A tyrosine, set in a helix among nonpolar side chains with charged residues nearby, marks this site on an anti-sigma factor antagonist from Chlamydiota. The binder is an antibody Fv, numbered sequentially along each chain. Every structure and outcome here is a computed prediction, with no affinity measurement behind it.

Target, possibly one domain of the protein: MELREEKSGKAVIFFLKGRLDSTSSPEVEKRILEVIGEAIKHILLDFSALDYISSAGIRILVHCHKELEKKGGEIFLVSVPKPIENVLYITGFLPYFKIFEGKTQALEALSS

Starting binder, the first running best: VH: EVKLQQSGAELVKPGASVKLSCTASGFTLTNYIAHWVKQRPGQGLEWIGRIIIDFEWEKYDPKFQGKATITVDMYSNIAYLRLTSLTSEDTAVYYCGRSIRGSGVFLWGAGTTVTVSS VL: DIELTQSPSSVPVTLGESVSISCRSSTSLLDRSGNDLLYWFLQRPGQSPQLLIYYANNRASGVSDRFSGSGSGTDFTLRISRVEAGDFGVYYCLQGFSPPSTFGSGTKLEIK

A model of the two together, with the target as the first chain:
Amino acid sequence: MELREEKSGKAVIFFLKGRLDSTSSPEVEKRILEVIGEAIKHILLDFSALDYISSAGIRILVHCHKELEKKGGEIFLVSVPKPIENVLYITGFLPYFKIFEGKTQALEALSS
Amino acid sequence: EVKLQQSGAELVKPGASVKLSCTASGFTLTNYIAHWVKQRPGQGLEWIGRIIIDFEWEKYDPKFQGKATITVDMYSNIAYLRLTSLTSEDTAVYYCGRSIRGSGVFLWGAGTTVTVSS
Amino acid sequence: DIELTQSPSSVPVTLGESVSISCRSSTSLLDRSGNDLLYWFLQRPGQSPQLLIYYANNRASGVSDRFSGSGSGTDFTLRISRVEAGDFGVYYCLQGFSPPSTFGSGTKLEIK
């Protein structure tokens, strides 16, 4: 798992590469929660290079989303590959995340 | 038999708090979503909120923020609704419901009547 | 919040007649999986609500085929053919698309 972050206005964008599974999820969660602790309310997760997501990966996405909601913020998923989208669909979590085709669309949603 | 058993009627004074229970029989709550719904006398249905139980992920209608708290005891298989600072506006029947993530199926409890009276 | 408008507010019906009830949503309820997240419930006098239709057009288990749901996007219809005594009560639509979930105001079906 490779995780990079970049700031874009009032949002932070995380780029996930590889596998989000029981091995990688704790570090990814820690990095996201640190950003939430810095008063950032809007987080974009770019899934374009994500190969796999497990139940452990979904659990940390939900946990981070809950923590952002407490601060009036939200997590957006960006550029979700079809295999990953299908996992979210099969597990029943697809409706609980806002998904955008790309960074531009997600950032526009924050401006409205 | 798969059902939701709700706690008995409550008669309470203004300013008090009450905690309503909803016990699952014939299934385990853990894999489900619990909902709470309010219906005032002669009025329609109002969604209060829900909890995705195994993730303990609550969501409320803004009208009920600060009024209502949804919790769950997964070992006892019980979902709860706590209402605080009760007023006459809180006099209603409160229903619990269960839904399944990724499915349209929904199961209702029989409701609990709360009467707030001075 | 998504607003659901039900019409009519009440409808007198003779036993054996057919009736249609409308529910209009302020925004599309069609999710990314192709499901319309609209539900129909019947509340008989003194009873809890009963699920009739989920995802706009799927009958719940044990529900008579006299009940049918149709529509997509923003406009939905519940049709009740050959009305029986047990069909009288208040019909509610509910959207599960975006929290807070919202009910329509109800349509009362009553004996003419």

That tyrosine is target Y96, contacted at the outset by heavy-chain I52, W57 and R101.

## Mutant 1: beside the tyrosine

Heavy-chain I33 grazes target Y96, and heavy-chain G102 grazes target G92. Would you expect I33->V/G102->S to help engagement?

Prediction: No, it should hinder it. Both new residues brush Y96, and light-chain N35 gains a hydrogen bond to target Y89. These contacts do not explain the decline.

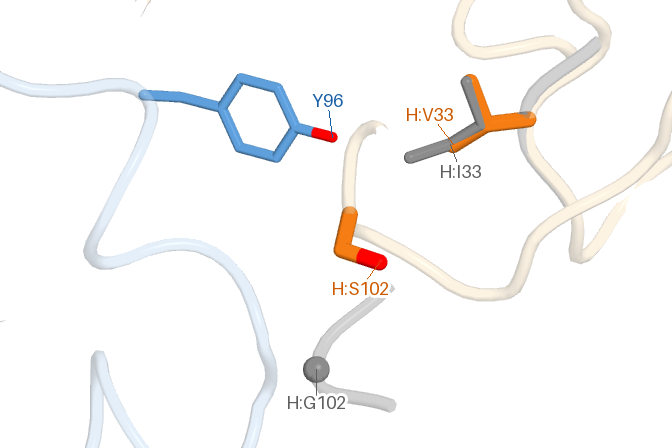
Heavy-chain I33->V/G102->S near target Y96, with the old binder laid onto the new pose, old side chains gray, new ones orange and target residues blue. Dashes in these pictures mark polar contacts in a single prediction; only those that persist from model to model count as bonds in the text.

## Mutant 2: acid and arginine

Heavy-chain E58 skims target E69. Heavy-chain R101 hydrogen-bonds to the backbone of target T91 and rests against G92, F93 and Y96. Is E58->D/R101->L worth making?

Prediction: Probably not; binding is predicted to fall steeply. No reliable pose emerges. Leucine cannot supply arginine's side-chain hydrogen bond, a plausible cause, though the replacements are not separated.

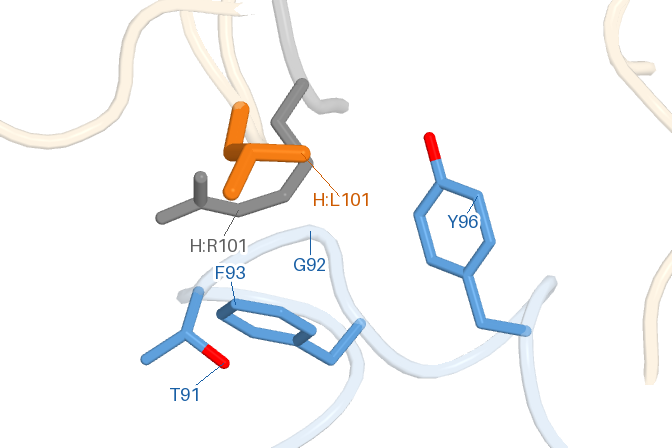
Heavy-chain R101->L beside target T91, G92, F93 and Y96.

## Mutant 3: hydroxyl and charges

Heavy-chain F55 lies against target R59, V62 and F93, with a backbone hydrogen bond to K66. Heavy-chain E58 skims target E69, and light-chain S33 meets target Y89. Does heavy-chain F55->Y/E58->D with light-chain S33->K weaken binding?

Prediction: No, binding is about unchanged, and the starting design stays. Y55 keeps the packing without the hydrogen bond, and D58 has no lasting contact. K33 forms a salt bridge with target E85 and touches Y89 and L94. Gains and losses may cancel.

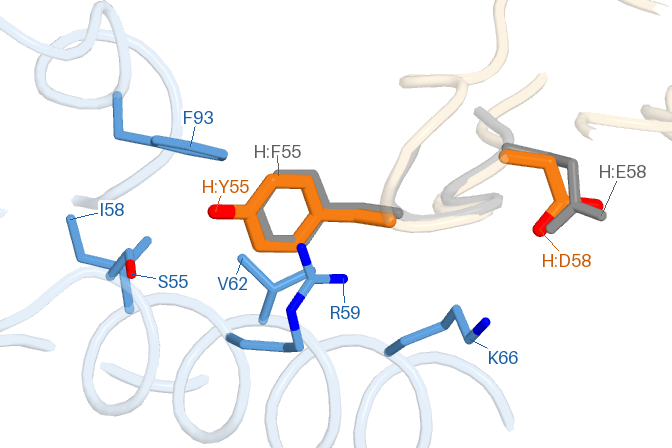
Heavy-chain F55->Y/E58->D with target R59, V62, K66 and F93.

## Mutant 4: related side chains

Heavy-chain K59 forms a salt bridge with target E69, heavy-chain R101 bonds to target T91, and light-chain S33 meets target Y89. Would you expect heavy-chain K59->R/R101->H with light-chain S33->T to help?

Prediction: No, it should hinder engagement severely. The model finds no convincing placement. Histidine, shorter than arginine and usually neutral, is the likeliest culprit, as the other replacements are milder.

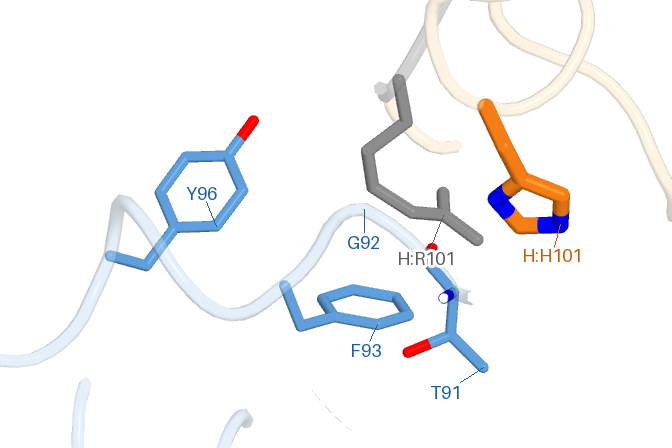
Heavy-chain R101->H beside target T91, G92, F93 and Y96.

## Mutant 5: ring and branch

Heavy-chain F55 covers target R59, V62 and F93, while light-chain S33 touches only target Y89. Is heavy-chain F55->Y with light-chain S33->I worth trying?

Prediction: Probably, yes. A gain in binding is predicted, and this becomes the running best. Y55 keeps the packing and the backbone bond to target K66, while I33 reaches both Y89 and L94. The added nonpolar contact may help, though neither replacement is tested alone.

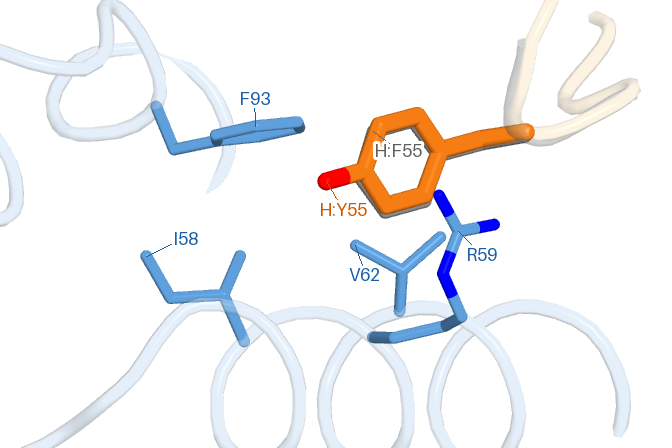
Heavy-chain F55->Y against target I58, R59, V62 and F93.

## Mutant 6: prolines in CDR-H3

Heavy-chain I33 grazes target Y96, while heavy-chain I100 and G104 make no stable target contact. Does I33->V/I100->P/G104->P make a weaker binder?

Prediction: No, a stronger one, and all three replacements carry forward. V33 still brushes Y96 and neither proline settles on the target, but heavy-chain G102 gains a backbone-to-backbone hydrogen bond with target G92. Proline restricts backbone motion, so the pair may hold the loop in a suitable shape.

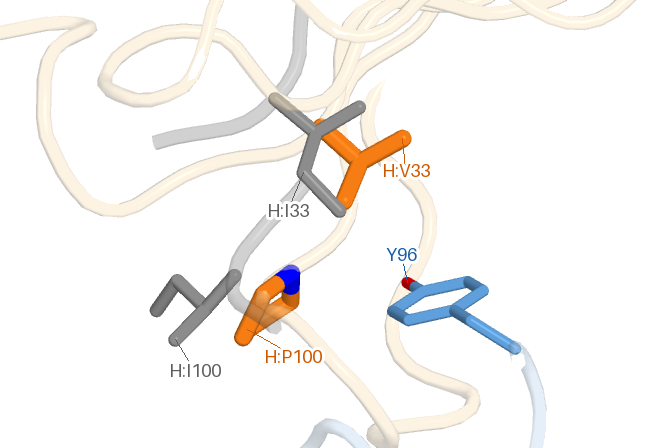
Heavy-chain I33->V/I100->P near target Y96.

## Mutant 7: methionine and glutamate

Heavy-chain Y55 covers target R59, V62 and F93, and light-chain I33 now lies against target E85, Y89 and L94. Would you expect heavy-chain Y55->M with light-chain I33->E to help?

Prediction: No, it should hinder engagement. M55 preserves the tyrosine's contacts, but E33 loses L94 and brings a negative charge close to E85. Repulsion probably contributes, and losing the ring may too.

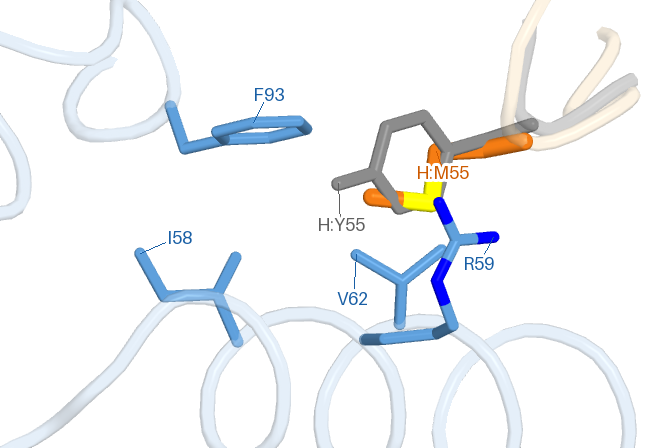
Heavy-chain Y55->M against target I58, R59, V62 and F93.

## Mutant 8: moving a glycine

Heavy-chain R50 skims target Y96, and heavy-chain G102 bonds to the backbone of target G92. Is R50->G/G102->S worthwhile?

Prediction: Probably not; a large fall in binding is predicted, with no dependable pose. Serine may disfavor a backbone shape that glycine allows, and removing R50 may loosen the neighboring loops. Mutant 1 kept a pose with S102, so serine alone need not abolish it.

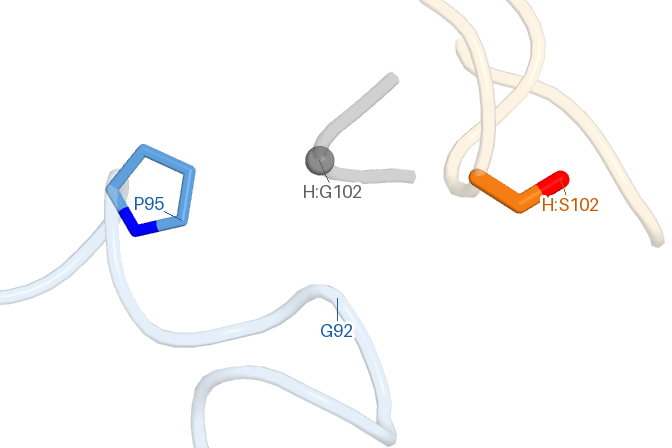
Heavy-chain G102->S near target G92 and P95, with the mutant laid onto the earlier design's pose.

## Mutant 9: the CDR-H3 tip

Heavy-chain R101 and G102 bond to the backbone of target T91 and G92, and light-chain I33 contacts target E85, Y89 and L94. Does heavy-chain R101->G/G102->T with light-chain I33->L weaken binding?

Prediction: Yes, greatly. The binder has no trustworthy placement. Removing arginine and crowding the glycine position probably matter more than the modest switch to leucine.

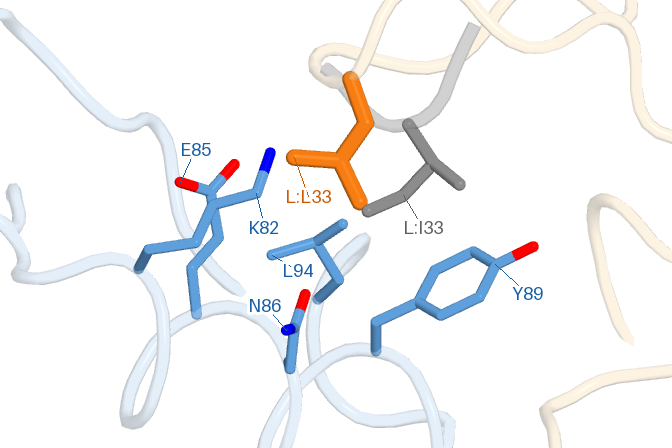
Light-chain I33->L among target K82, E85, N86, Y89 and L94.

## Mutant 10: smaller side chains

Heavy-chain Y55 and R101 both touch target F93, whereas light-chain F97 has no persistent target contact. Would you expect heavy-chain Y55->I/R101->S with light-chain F97->G to help?

Prediction: No, engagement should suffer badly. The pose is again uncertain. Serine probably cannot reach target T91 as arginine does, but the two lost rings could share the blame.

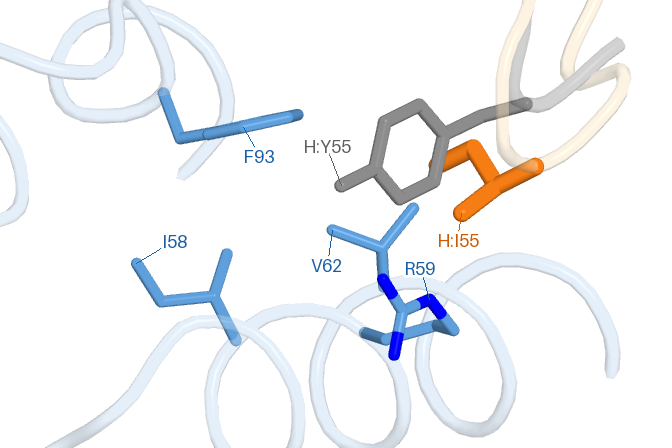
Heavy-chain Y55->I against target I58, R59, V62 and F93.

## Mutant 11: a nonpolar pair

Heavy-chain R50 skims target Y96, and heavy-chain Y55 covers target R59, V62 and F93. Is R50->I/Y55->M worth making?

Prediction: Probably not; binding is predicted to fall. Yet I50 now packs against Y96 and M55 retains the old contacts, so no lost contact explains it. Both mutants carrying M55 decline, hinting that a flat ring fits better than a flexible chain.

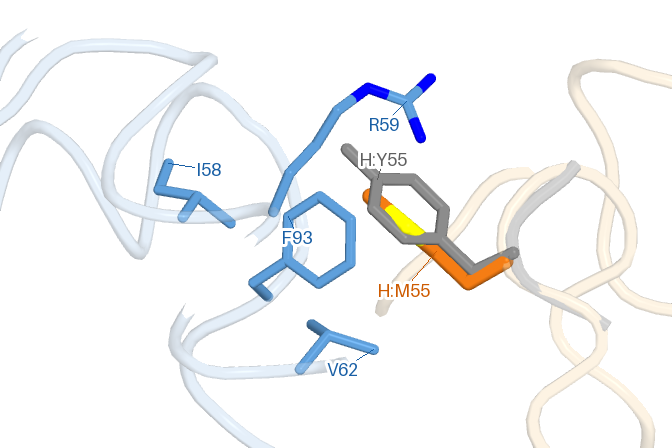
Heavy-chain Y55->M against target I58, R59, V62 and F93.

## Mutant 12: polar replacements

Heavy-chain Y55 covers target R59, V62 and F93. Light-chain R32 forms salt bridges with target E85 and E101 and touches I99, while light-chain I33 meets target E85, Y89 and L94. Does heavy-chain Y55->S with light-chain R32->Q/I33->R weaken binding?

Prediction: Yes, substantially. S55 keeps only the backbone bond to target K66, and Q32 merely brushes E85 and I99. R33 pairs with E85 and still touches Y89 and L94, apparently too little to offset the lost packing and salt bridges.

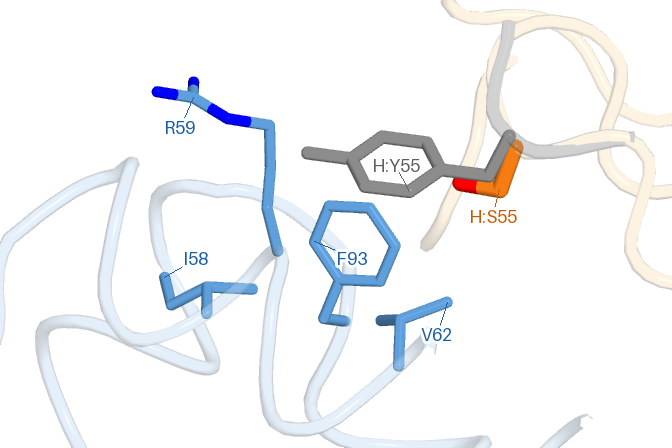
Heavy-chain Y55->S beside target I58, R59, V62 and F93.

## Mutant 13: leucine and tyrosine

Heavy-chain I52 rests on target Y96, while heavy-chain R101 bonds to target T91 and lies along G92 and F93. Would you expect I52->L/R101->Y to help?

Prediction: No, it should hinder engagement. L52 touches both F93 and Y96, and Y101 keeps G92 and F93 but loses the T91 bond. Unlike the other R101 mutants, this one holds a pose, suggesting that a large ring replaces arginine's packing without replacing its hydrogen bond.

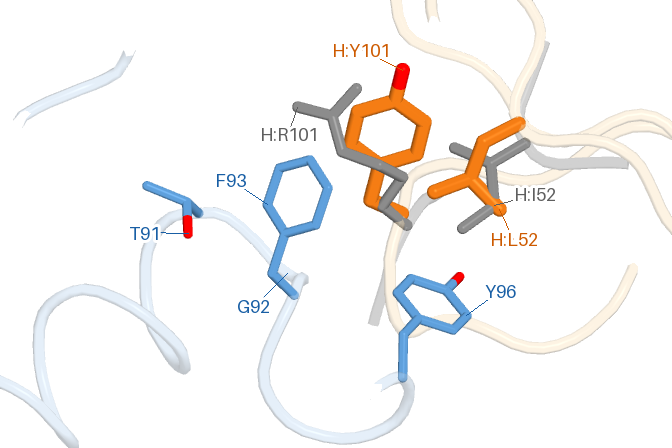
Heavy-chain I52->L/R101->Y beside target T91, G92, F93 and Y96.

## Mutant 14: behind the contacts

Neither heavy-chain I53 nor heavy-chain F106 touches the target consistently. Is I53->V/F106->D worth trying?

Prediction: Probably, yes. A gain in binding is predicted, and both replacements are kept. Neither V53 nor D106 makes a lasting contact, so any benefit is presumably indirect, perhaps through loop shape or charge.

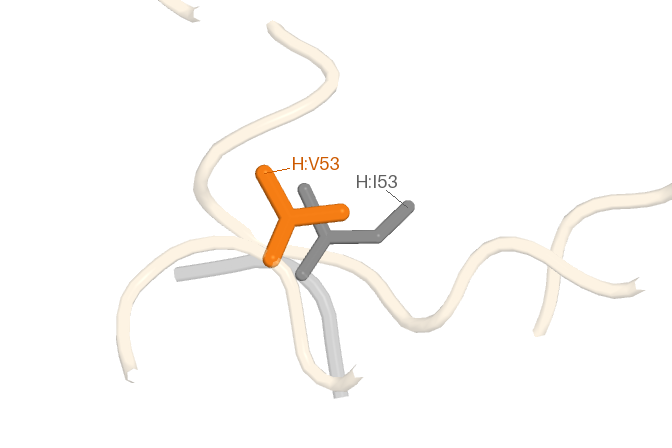
Heavy-chain I53->V, with no target residue close enough to be drawn.

## What the predictions favor

Mutant 14 is the overall best, with a confidently modelled interface and far better predicted binding than the start. It carries heavy-chain I33->V/I53->V/F55->Y/I100->P/G104->P/F106->D and light-chain S33->I.

Final binder: VH: EVKLQQSGAELVKPGASVKLSCTASGFTLTNYVAHWVKQRPGQGLEWIGRIIVDYEWEKYDPKFQGKATITVDMYSNIAYLRLTSLTSEDTAVYYCGRSPRGSPVDLWGAGTTVTVSS VL: DIELTQSPSSVPVTLGESVSISCRSSTSLLDRIGNDLLYWFLQRPGQSPQLLIYYANNRASGVSDRFSGSGSGTDFTLRISRVEAGDFGVYYCLQGFSPPSTFGSGTKLEIK

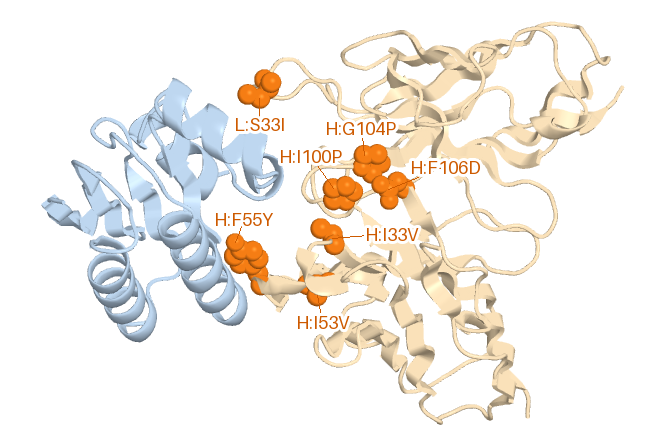
The whole final complex, target pale blue and binder pale orange, with side chains that differ from the start as orange spheres.

The predictions favor arginine at heavy-chain 101, able both to bond to the backbone of target T91 and to lie across G92, F93 and Y96. Beside it, they favor glycine at 102, bonding to target G92, in a loop perhaps steadied by prolines. They also favor an aromatic ring at heavy-chain 55 over target R59, V62 and F93.

Heavy-chain I52 and W57 cover target Y96, with W57 also spanning V62, H65, K66 and F97. Charges pair around this core: heavy-chain D54 with target R59, heavy-chain K59 with target E69, and light-chain R32 with target E85 and E101. D54 and W57 are never varied, so their importance is inferred from contacts alone. At light-chain 33, isoleucine appears to suit target Y89 and L94, while neighboring N35 hydrogen-bonds to Y89.

Although every mutant combines replacements, the predictions argue against replacing heavy-chain R50, R101 or G102, giving up the ring at heavy-chain 55, neutralizing light-chain R32, or placing an acid beside target E85.